# Shaping a nanobody against Immunity protein 22

The target is Immunity protein 22 from Bacillales, or possibly one domain of it: MLVEENNMVSIWIGRAEDKEKIDSLMEYAYDEDGDATPPKFVQASEIDDIYIDEDFVEVSFQESTDSLTSLLEGHSYSHYFLPELFKHFDDQLEENFNVTLLIYHFEFNGAVSEVAFDGVQMFYVGALPFEKI

The starting binder is a 123-residue nanobody: QVQLVESGGGLAKPGGSLRLSCVATGTLGTILTMGWYRQAPGKDRELVAEIKLFGPANYADSVKGRFTISRDDAKNAVYLQMSDLKSEDTAVYYCNIKSLKPTSDDIEVDDYWGQGTRVTVSS

A model of the two together, with the target as the first chain:
Amino acid sequence: MLVEENNMVSIWIGRAEDKEKIDSLMEYAYDEDGDATPPKFVQASEIDDIYIDEDFVEVSFQESTDSLTSLLEGHSYSHYFLPELFKHFDDQLEENFNVTLLIYHFEFNGAVSEVAFDGVQMFYVGALPFEKI
Amino acid sequence: QVQLVESGGGLAKPGGSLRLSCVATGTLGTILTMGWYRQAPGKDRELVAEIKLFGPANYADSVKGRFTISRDDAKNAVYLQMSDLKSEDTAVYYCNIKSLKPTSDDIEVDDYWGQGTRVTVSS
Repeated sequence: MLVEENNMVSIWIGRAEDKEKIDSLMEYAYDEDGDATPPKFVQASEIDDIYIDEDFVEVSFQESTDSLTSLLEGHSYSHYFLPELFKHFDDQLEENFNVTLLIYHFEFNGAVSEVAFDGVQMFYVGALPFEKI
Repeated sequence: QVQLVESGGGLAKPGGSLRLSCVATGTLGTILTMGWYRQAPGKDRELVAEIKLFGPANYADSVKGRFTISRDDAKNAVYLQMSDLKSEDTAVYYCNIKSLKPTSDDIEVDDYWGQGTRVTVSS
């Protein structure tokens, strides 16, 4: 199933104690009958997973930082979306983060702003354009 | 329907203190910025203080060191602790909240305002 065709990236930032918790964040699980269970993040955020292409998902686990630039600059297209994000956030935060999740070609509806499960905490910070022609 | 309910205004002496509170009710998306503005008679509305999600807080020069803004996201509340009040602080104070819209083609925000709470500082 393809993510919706648009030039938006939906962005979450967050915290986890170790990388292993992040490796399973967007992982499908299969039961004994072969039925797929949506990733835990998708369930917690109430996202319809039929539109999410794994090729459009970027996840990072990195050293804890209070800089939004440091947190996000390693992702594809960050020079396009960071200026838009800075309309509402300063680069220097008063909290630390070490996890990012980006879903390209997907515009999240913002219905769930924070999720927490299995030692992972994620905050939705917006859907932003990422590729201009 | 989102409503902002302000409280804590009133009459104070110069050098005194007041604490303003604002609580948002209703369904909100992610709250990006919470703030306090003020408007004295005959003047334009001006920013007093604002605090962004995950910080930092920003203050007007006229209140730096005297006022402190804080937010409580569990209660959808923002507070303004006012100390060392001066007659120039006399104004109607307005709560402002900017939150993400539920759906959008890019980052769009909803901008909510309270009805105002009066602060009077007189000798």

Numbering runs sequentially along each chain, not by an antibody scheme. All structures and outcomes here are computed, and nothing has been measured.

The site combines helix, strand and loop residues, mixing hydrophobic side chains with acidic ones. In the starting model, the binder's CDR1 loop meets target H88 and F89. CDR2 reaches a hydrophobic cluster that includes target I13, F89 and F123, along with the acidic D90 and E94. CDR3 touches target H88, E107, Y124 and L128.

Each step mutates the best design so far and is compared with it. Mutations carry forward only when the prediction improves.

## Step 1: P56R

Binder P56, in CDR2, rests against target D90 and E94. With arginine there, predicted binding is much weaker, and the binder can no longer be placed reliably. Although the acidic neighbors seem to suit a positive charge, proline's restraint on the loop may matter more.

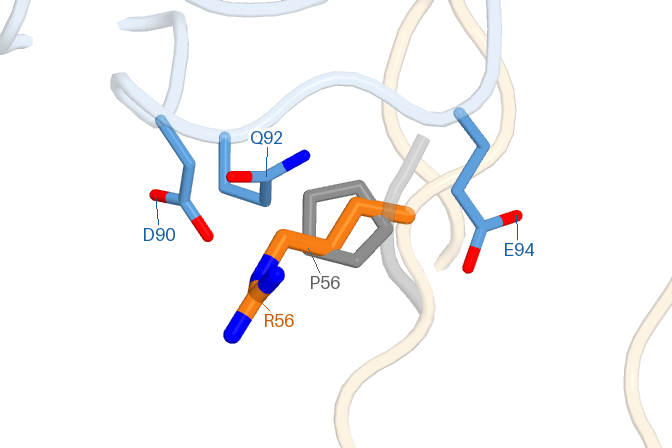
P56R overlaid on the earlier pose, with the old side chain gray, the new one orange, and target D90, Q92 and E94 blue. Dashes in these pictures mark polar contacts in a single prediction; only those that persist from model to model count as bonds in the text.

## Step 2: T30L and P102L

Binder T30 in CDR1 grazes target S113 and Y124, while binder P102 in CDR3 brushes target F108, N109 and G110. The double mutant comes out far behind in the prediction, with no dependable binding geometry. Such light contacts do not explain the loss.

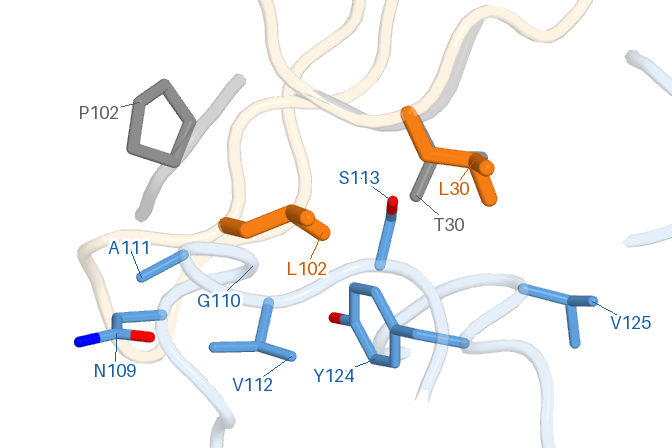
T30L and P102L overlaid on the earlier pose, near target N109, G110, S113 and Y124.

## Step 3: K52H, G55L and D106W

In CDR2, binder K52 forms a salt bridge with target D90, and binder G55 skims target Q92, L93 and E94. Binder D106 in CDR3 lightly touches target M8, E107, A127 and P129. Predicted affinity is far lower, and the complex is uncertain. Losing the salt bridge or adding bulk could each be responsible.

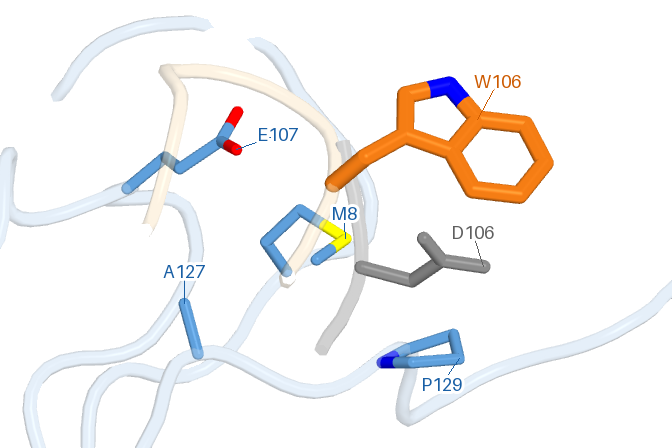
D106W overlaid on the earlier pose, beside target M8, E107, A127 and P129.

## Step 4: L32N

Binder L32, in CDR1, lies against target H88 and F89. The mutant is expected to be a much stronger binder, and L32N is kept.

Asparagine is close to leucine in size, but its amide can donate a hydrogen bond, and here it bonds to the backbone of target H88. The binder also shifts. Its T30 and F54 now pack against target V125, with T30 also bonding to that residue's backbone. Meanwhile, binder K52 and P56 lose contact with target D90, salt bridge included. The gain probably reflects both the new polar anchor and this reseating.

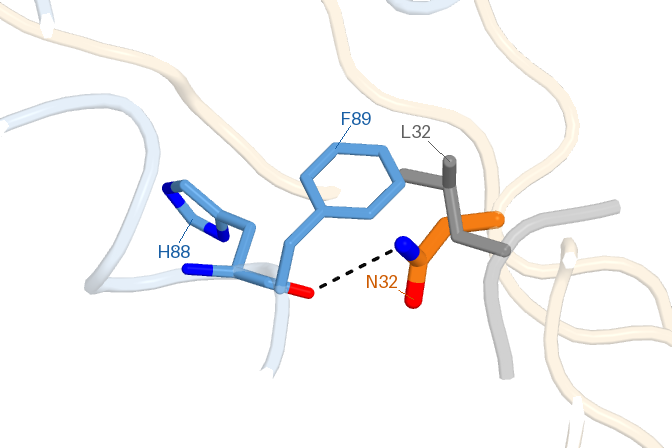
L32N beside target H88 and F89.

## Step 5: L53T, P102R and S104L

Binder L53 in CDR2 contacts target F89. In CDR3, binder P102 now sits against target M8, E107 and A127, and binder S104 grazes target N7, M8 and P129. Predicted binding is far weaker, and no convincing complex emerges. Reduced hydrophobic contact or a looser CDR3 might contribute, but the effects cannot be separated.

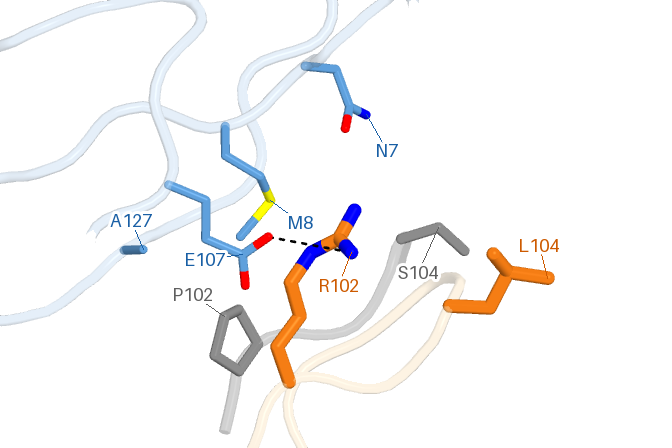
P102R and S104L with target N7, M8, E107 and A127.

## Step 6: F54L

Binder F54, in CDR2, nestles among target I13, F89, L93, F97, F123 and V125, and its backbone hydrogen-bonds to that of target E94. With leucine, predicted affinity is much lower and the binder's position becomes uncertain. Hydrophobicity alone seems insufficient, perhaps because leucine lacks the reach and flat face of a ring.

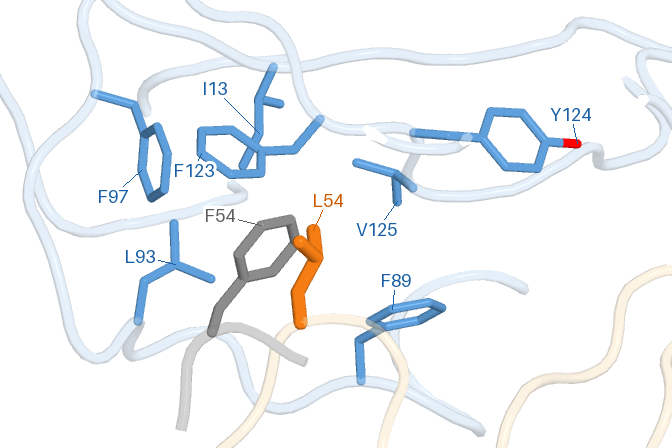
F54L among target I13, F89, L93, F97, F123 and V125.

## Step 7: F54W, G55N and P56G

Binder F54 occupies the hydrophobic cluster, while its neighbors G55 and P56 just reach target E94. This variant falls far behind in the prediction and has no reliable placement. Tryptophan may be too large, or the other mutations may reshape the turn that presents the ring.

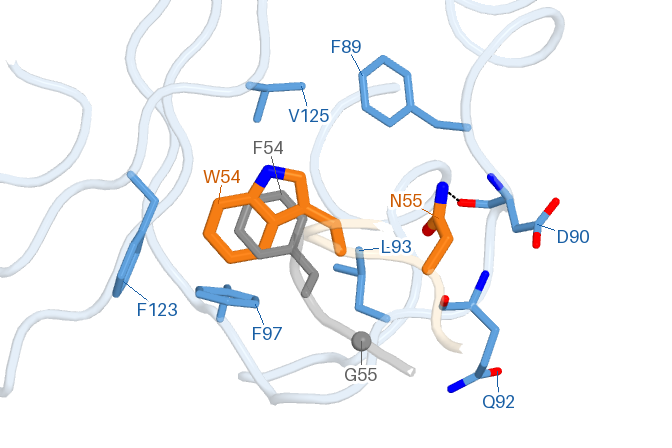
F54W and G55N near target F89, D90, Q92, L93 and F123.

## Step 8: I107V

Binder I107, in CDR3, packs against target E84, H88 and L128, and makes a backbone hydrogen bond to E84. The valine variant is expected to be a weaker binder and is set aside.

One carbon shorter, valine still touches target H88 and L128 but loses E84. Binder T30 also lets go of target V125. These losses apparently outweigh the restored salt bridge between binder K52 and target D90.

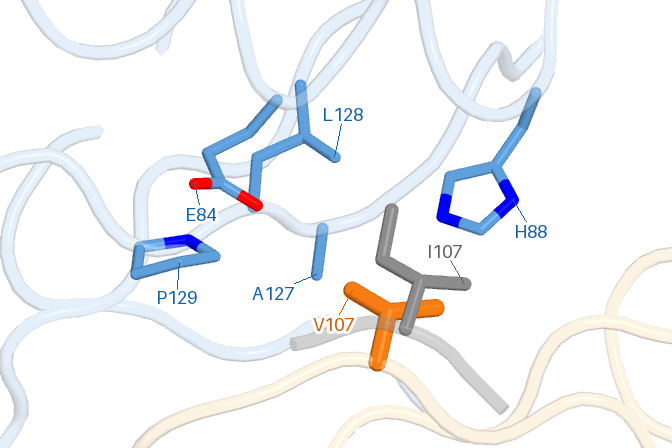
I107V beside target E84, H88 and L128.

## Step 9: F54H

Histidine replaces binder F54, the ring within the target's hydrophobic cluster. Predicted affinity is about the same, so phenylalanine stays.

In a shifted pose, histidine retains target I13, F123 and V125 and the backbone bond to E94. It gives up target F89, L93 and F97 but hydrogen-bonds to the backbone of Y124. Binder K52, P56 and S104 gain contacts with target D90, Q92 and N7, respectively, while binder T30 loses target V125. A modest aromatic ring seems to fit, with polar bonds perhaps offsetting reduced packing.

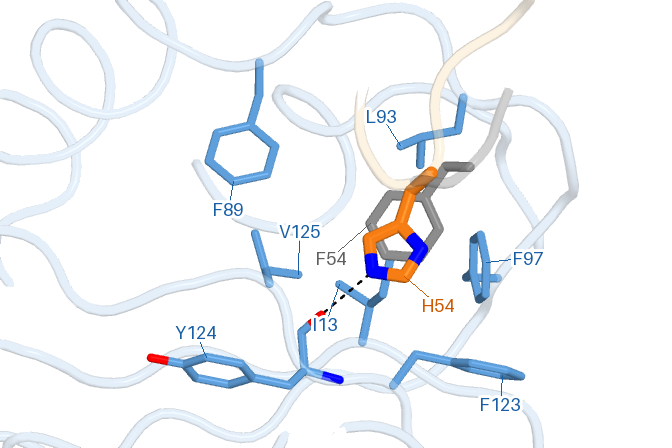
F54H among target I13, F89, F123, Y124 and V125.

## Step 10: D106P

Binder D106 forms a salt bridge with target K87 but also lies near the negative charge of target E84. Proline makes predicted binding much weaker and leaves the complex poorly defined. Any relief from repulsion is probably outweighed by the lost salt bridge or by proline's backbone constraints.

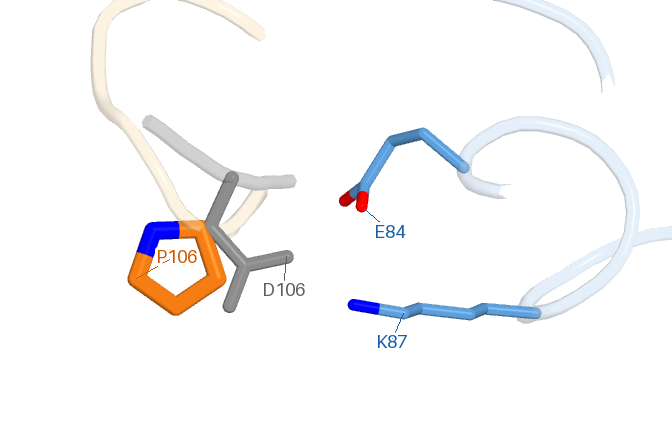
D106P with target E84 and K87.

## Step 11: G55A, D105T and I107V

Binder G55 grazes target E94, binder D105 in CDR3 grazes target P129, and binder I107 rests on target E84, H88 and L128. The combination comes out ahead in the prediction, and all three mutations are kept.

Binder A55 and T105 make only faint contacts. Binder V107 preserves isoleucine's contacts and adds a backbone hydrogen bond to target H88. Binder S104 gains a backbone bond to target N7 and packs against target I133. In the framework, binder D72 and D73 no longer sit near the like charge of target E114.

Because I107V alone is unfavorable, its companions evidently matter, possibly by adjusting how the loops sit.

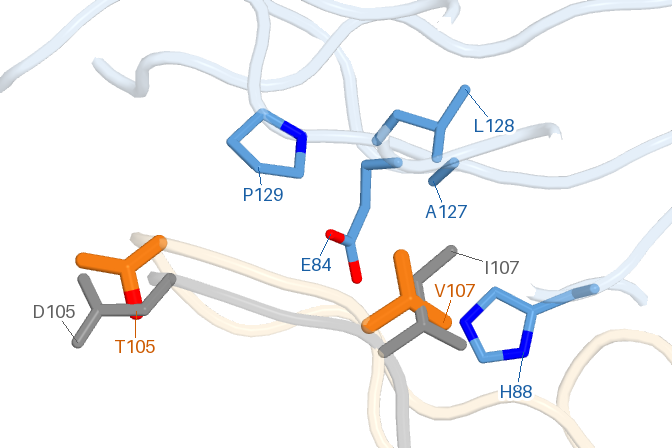
I107V and D105T near target E84, H88, L128 and P129.

## Step 12: G29Y, F54S and D106G

Binder G29 in CDR1 brushes target N109, binder F54 fills the hydrophobic cluster, and binder D106 lies near target E84. Predicted affinity drops sharply, with no trustworthy pose. Removing the ring is a plausible cause, given step 6, although the other mutations may contribute.

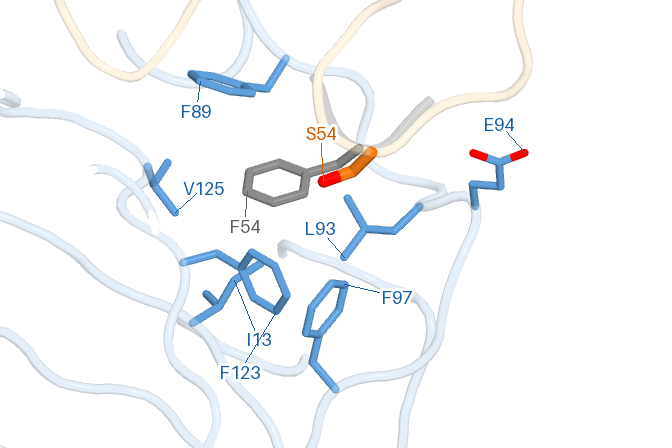
F54S overlaid on the earlier pose, among target I13, F89, F123 and V125.

## Step 13: D106K and V107K

Binder D106 is close to the acidic target E84, and binder V107 contacts target E84, H88 and L128. The double lysine variant is expected to be a far weaker binder, and its placement is unresolved. Positive charge might complement target E84, but target K87 is also nearby, and lysine may replace valine's compact packing poorly.

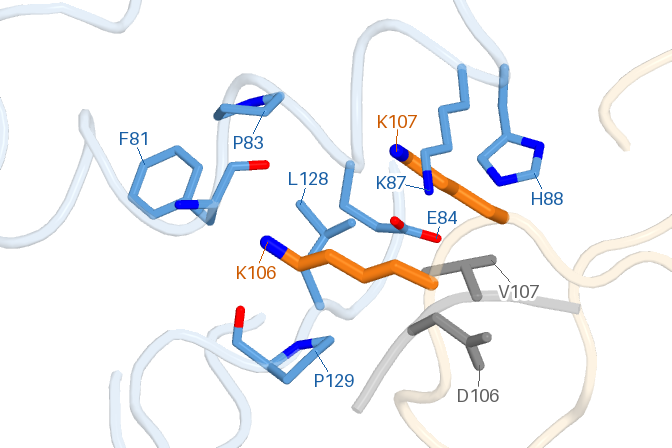
D106K and V107K overlaid on the earlier pose, near target E84, K87, H88 and L128.

## Step 14: P56G, L100P and V107I

Binder P56 leans on target E94. In CDR3, binder L100 covers target H88 and F89, and binder V107 meets target E84, H88 and L128. The variant comes out far behind in the prediction, without a credible complex. Isoleucine is accommodated in earlier designs, so suspicion falls on removing one proline and introducing another, either of which could reshape a loop.

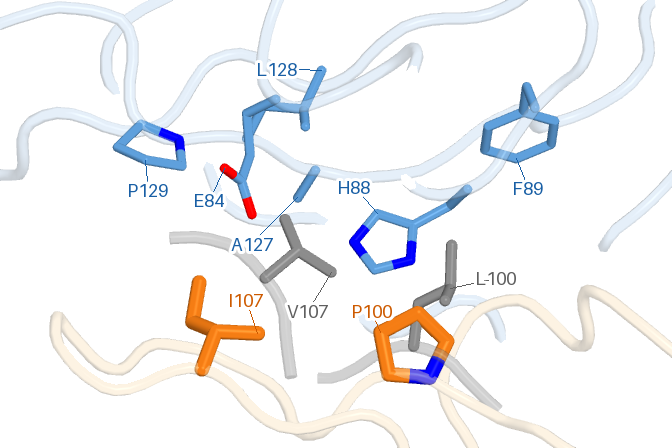
V107I and L100P overlaid on the earlier pose, beside target E84, H88, F89 and L128.

## Step 15: T103M and V107K

Binder T103 in CDR3 skims target M8 and P129, while binder V107 sits against target E84, H88 and L128. Predicted binding is much weaker, and the binding geometry is unclear. As in step 13, lysine may be unsuitable at binder position 107, though neither step isolates it.

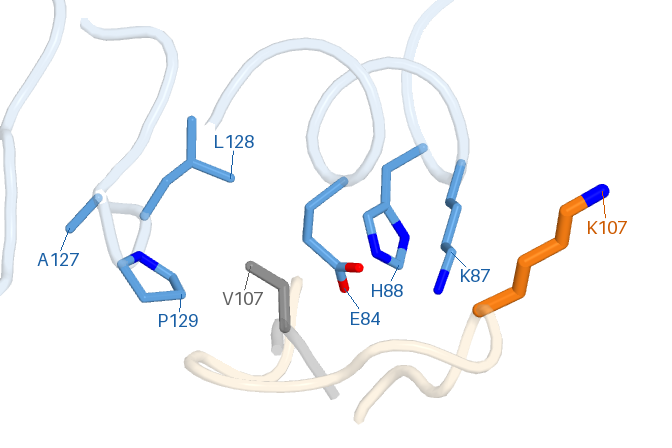
V107K overlaid on the earlier pose, near target E84, K87, H88 and L128.

## Step 16: T30R and L53R

Binder T30 touches target V125 and hydrogen-bonds to its backbone, while binder L53 rests on target F89. Predicted affinity is higher, and both arginines are kept.

Binder R30 lies against target F108 and Y124 and bonds to the backbone of target G110. Binder R53 bonds to the backbones of target Y124 and V125. Elsewhere, binder N32 gains packing with target F89, and binder K52 and A55 with target D90, while binder F54 loses target L93 and F97.

Neither arginine forms a salt bridge. Their joint benefit probably comes from long side chains that can deliver hydrogen-bond donors to backbone carbonyls.

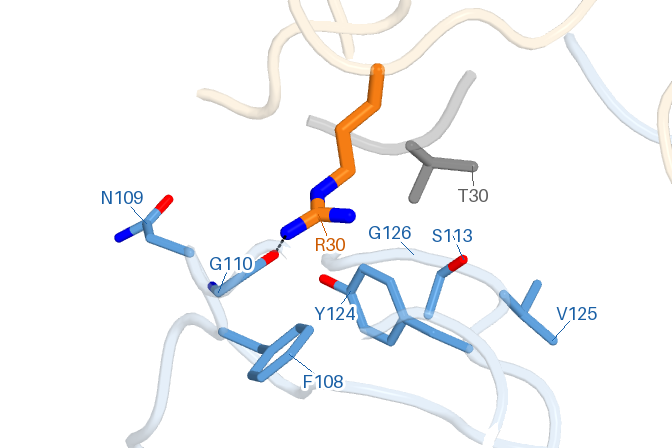
T30R with target F108, G110, Y124 and V125.

## Step 17: N32L, A55T and L100F

Binder N32 bonds to the backbone of target H88 and touches target F89. Binder A55 contacts target D90, and binder L100 packs against target H88 and F89. The mutant is expected to be a much weaker binder and cannot be positioned with confidence. Leucine cannot make asparagine's hydrogen bond, which fits step 4, and the other, larger side chains may add crowding.

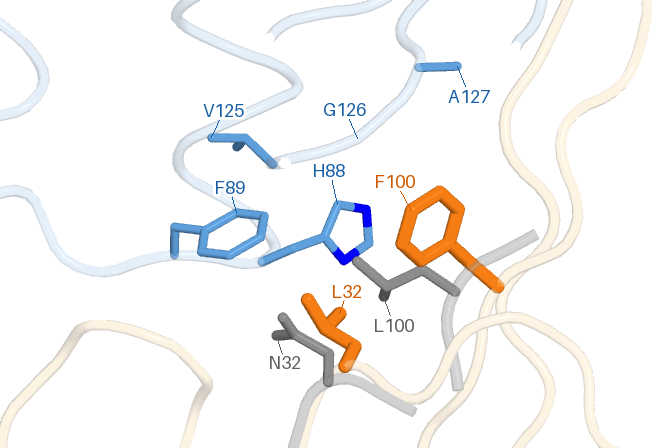
L100F and N32L overlaid on the earlier pose, around target H88 and F89.

## Step 18: P56T, P102L and S104G

Binder P56 contacts target E94, and binder P102 contacts target M8 and A127. Binder S104 touches target I133 and makes a backbone hydrogen bond to target N7. Predicted binding is far weaker, so the mutations are dropped.

Binder T56 still meets target E94, but binder L102 moves to target H88 and L128, and binder G104 bonds to target E107. Binder R30 gains a hydrogen bond to target S113, while binder N32 and L100 both lose target F89. CDR3 appears to rearrange at the expense of central packing.

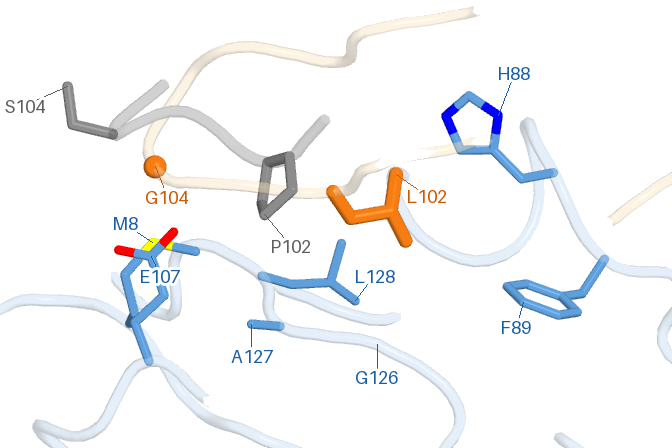
P102L and S104G near target M8, H88, E107, A127 and L128.

## What this target wants from a binder

The best design overall carries T30R, L32N, L53R, G55A, D105T and I107V. Its modelled interface is confident, and its predicted binding is much stronger than that of the starting design.

Its sequence is: QVQLVESGGGLAKPGGSLRLSCVATGTLGRINTMGWYRQAPGKDRELVAEIKRFAPANYADSVKGRFTISRDDAKNAVYLQMSDLKSEDTAVYYCNIKSLKPTSTDVEVDDYWGQGTRVTVSS

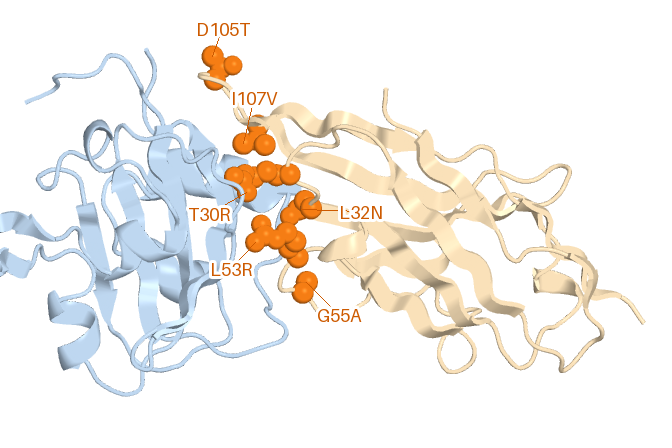
The final complex, with the target pale blue, the binder pale orange, and side chains that differ from the start shown as orange spheres.

The predictions favor a modest aromatic ring at binder position 54, set against target I13, F123 and V125. Phenylalanine and histidine do about equally well, whereas leucine does poorly. Around that ring, they favor side chains that hydrogen-bond to the target's backbone. Binder N32, reaching target H88, is the clearest case, while binder R30 and R53 are supported as a pair.

In CDR3, the favored design has aliphatic packing from binder L100 on target H88 and F89, and from binder position 107 on target E84, H88 and L128. Whether valine or isoleucine suits that position depends on the accompanying residues. Binder K52 pairs with target D90, although step 4 shows that predicted affinity can rise while this salt bridge is lost.

The predictions argue against arginine at binder position 56 and proline at 106. Less directly, because the evidence comes from combined mutations, they discourage other replacements of binder P56, P102 or D106, and lysine at 107. They give no support to adding positive charge simply because an acidic target residue is close.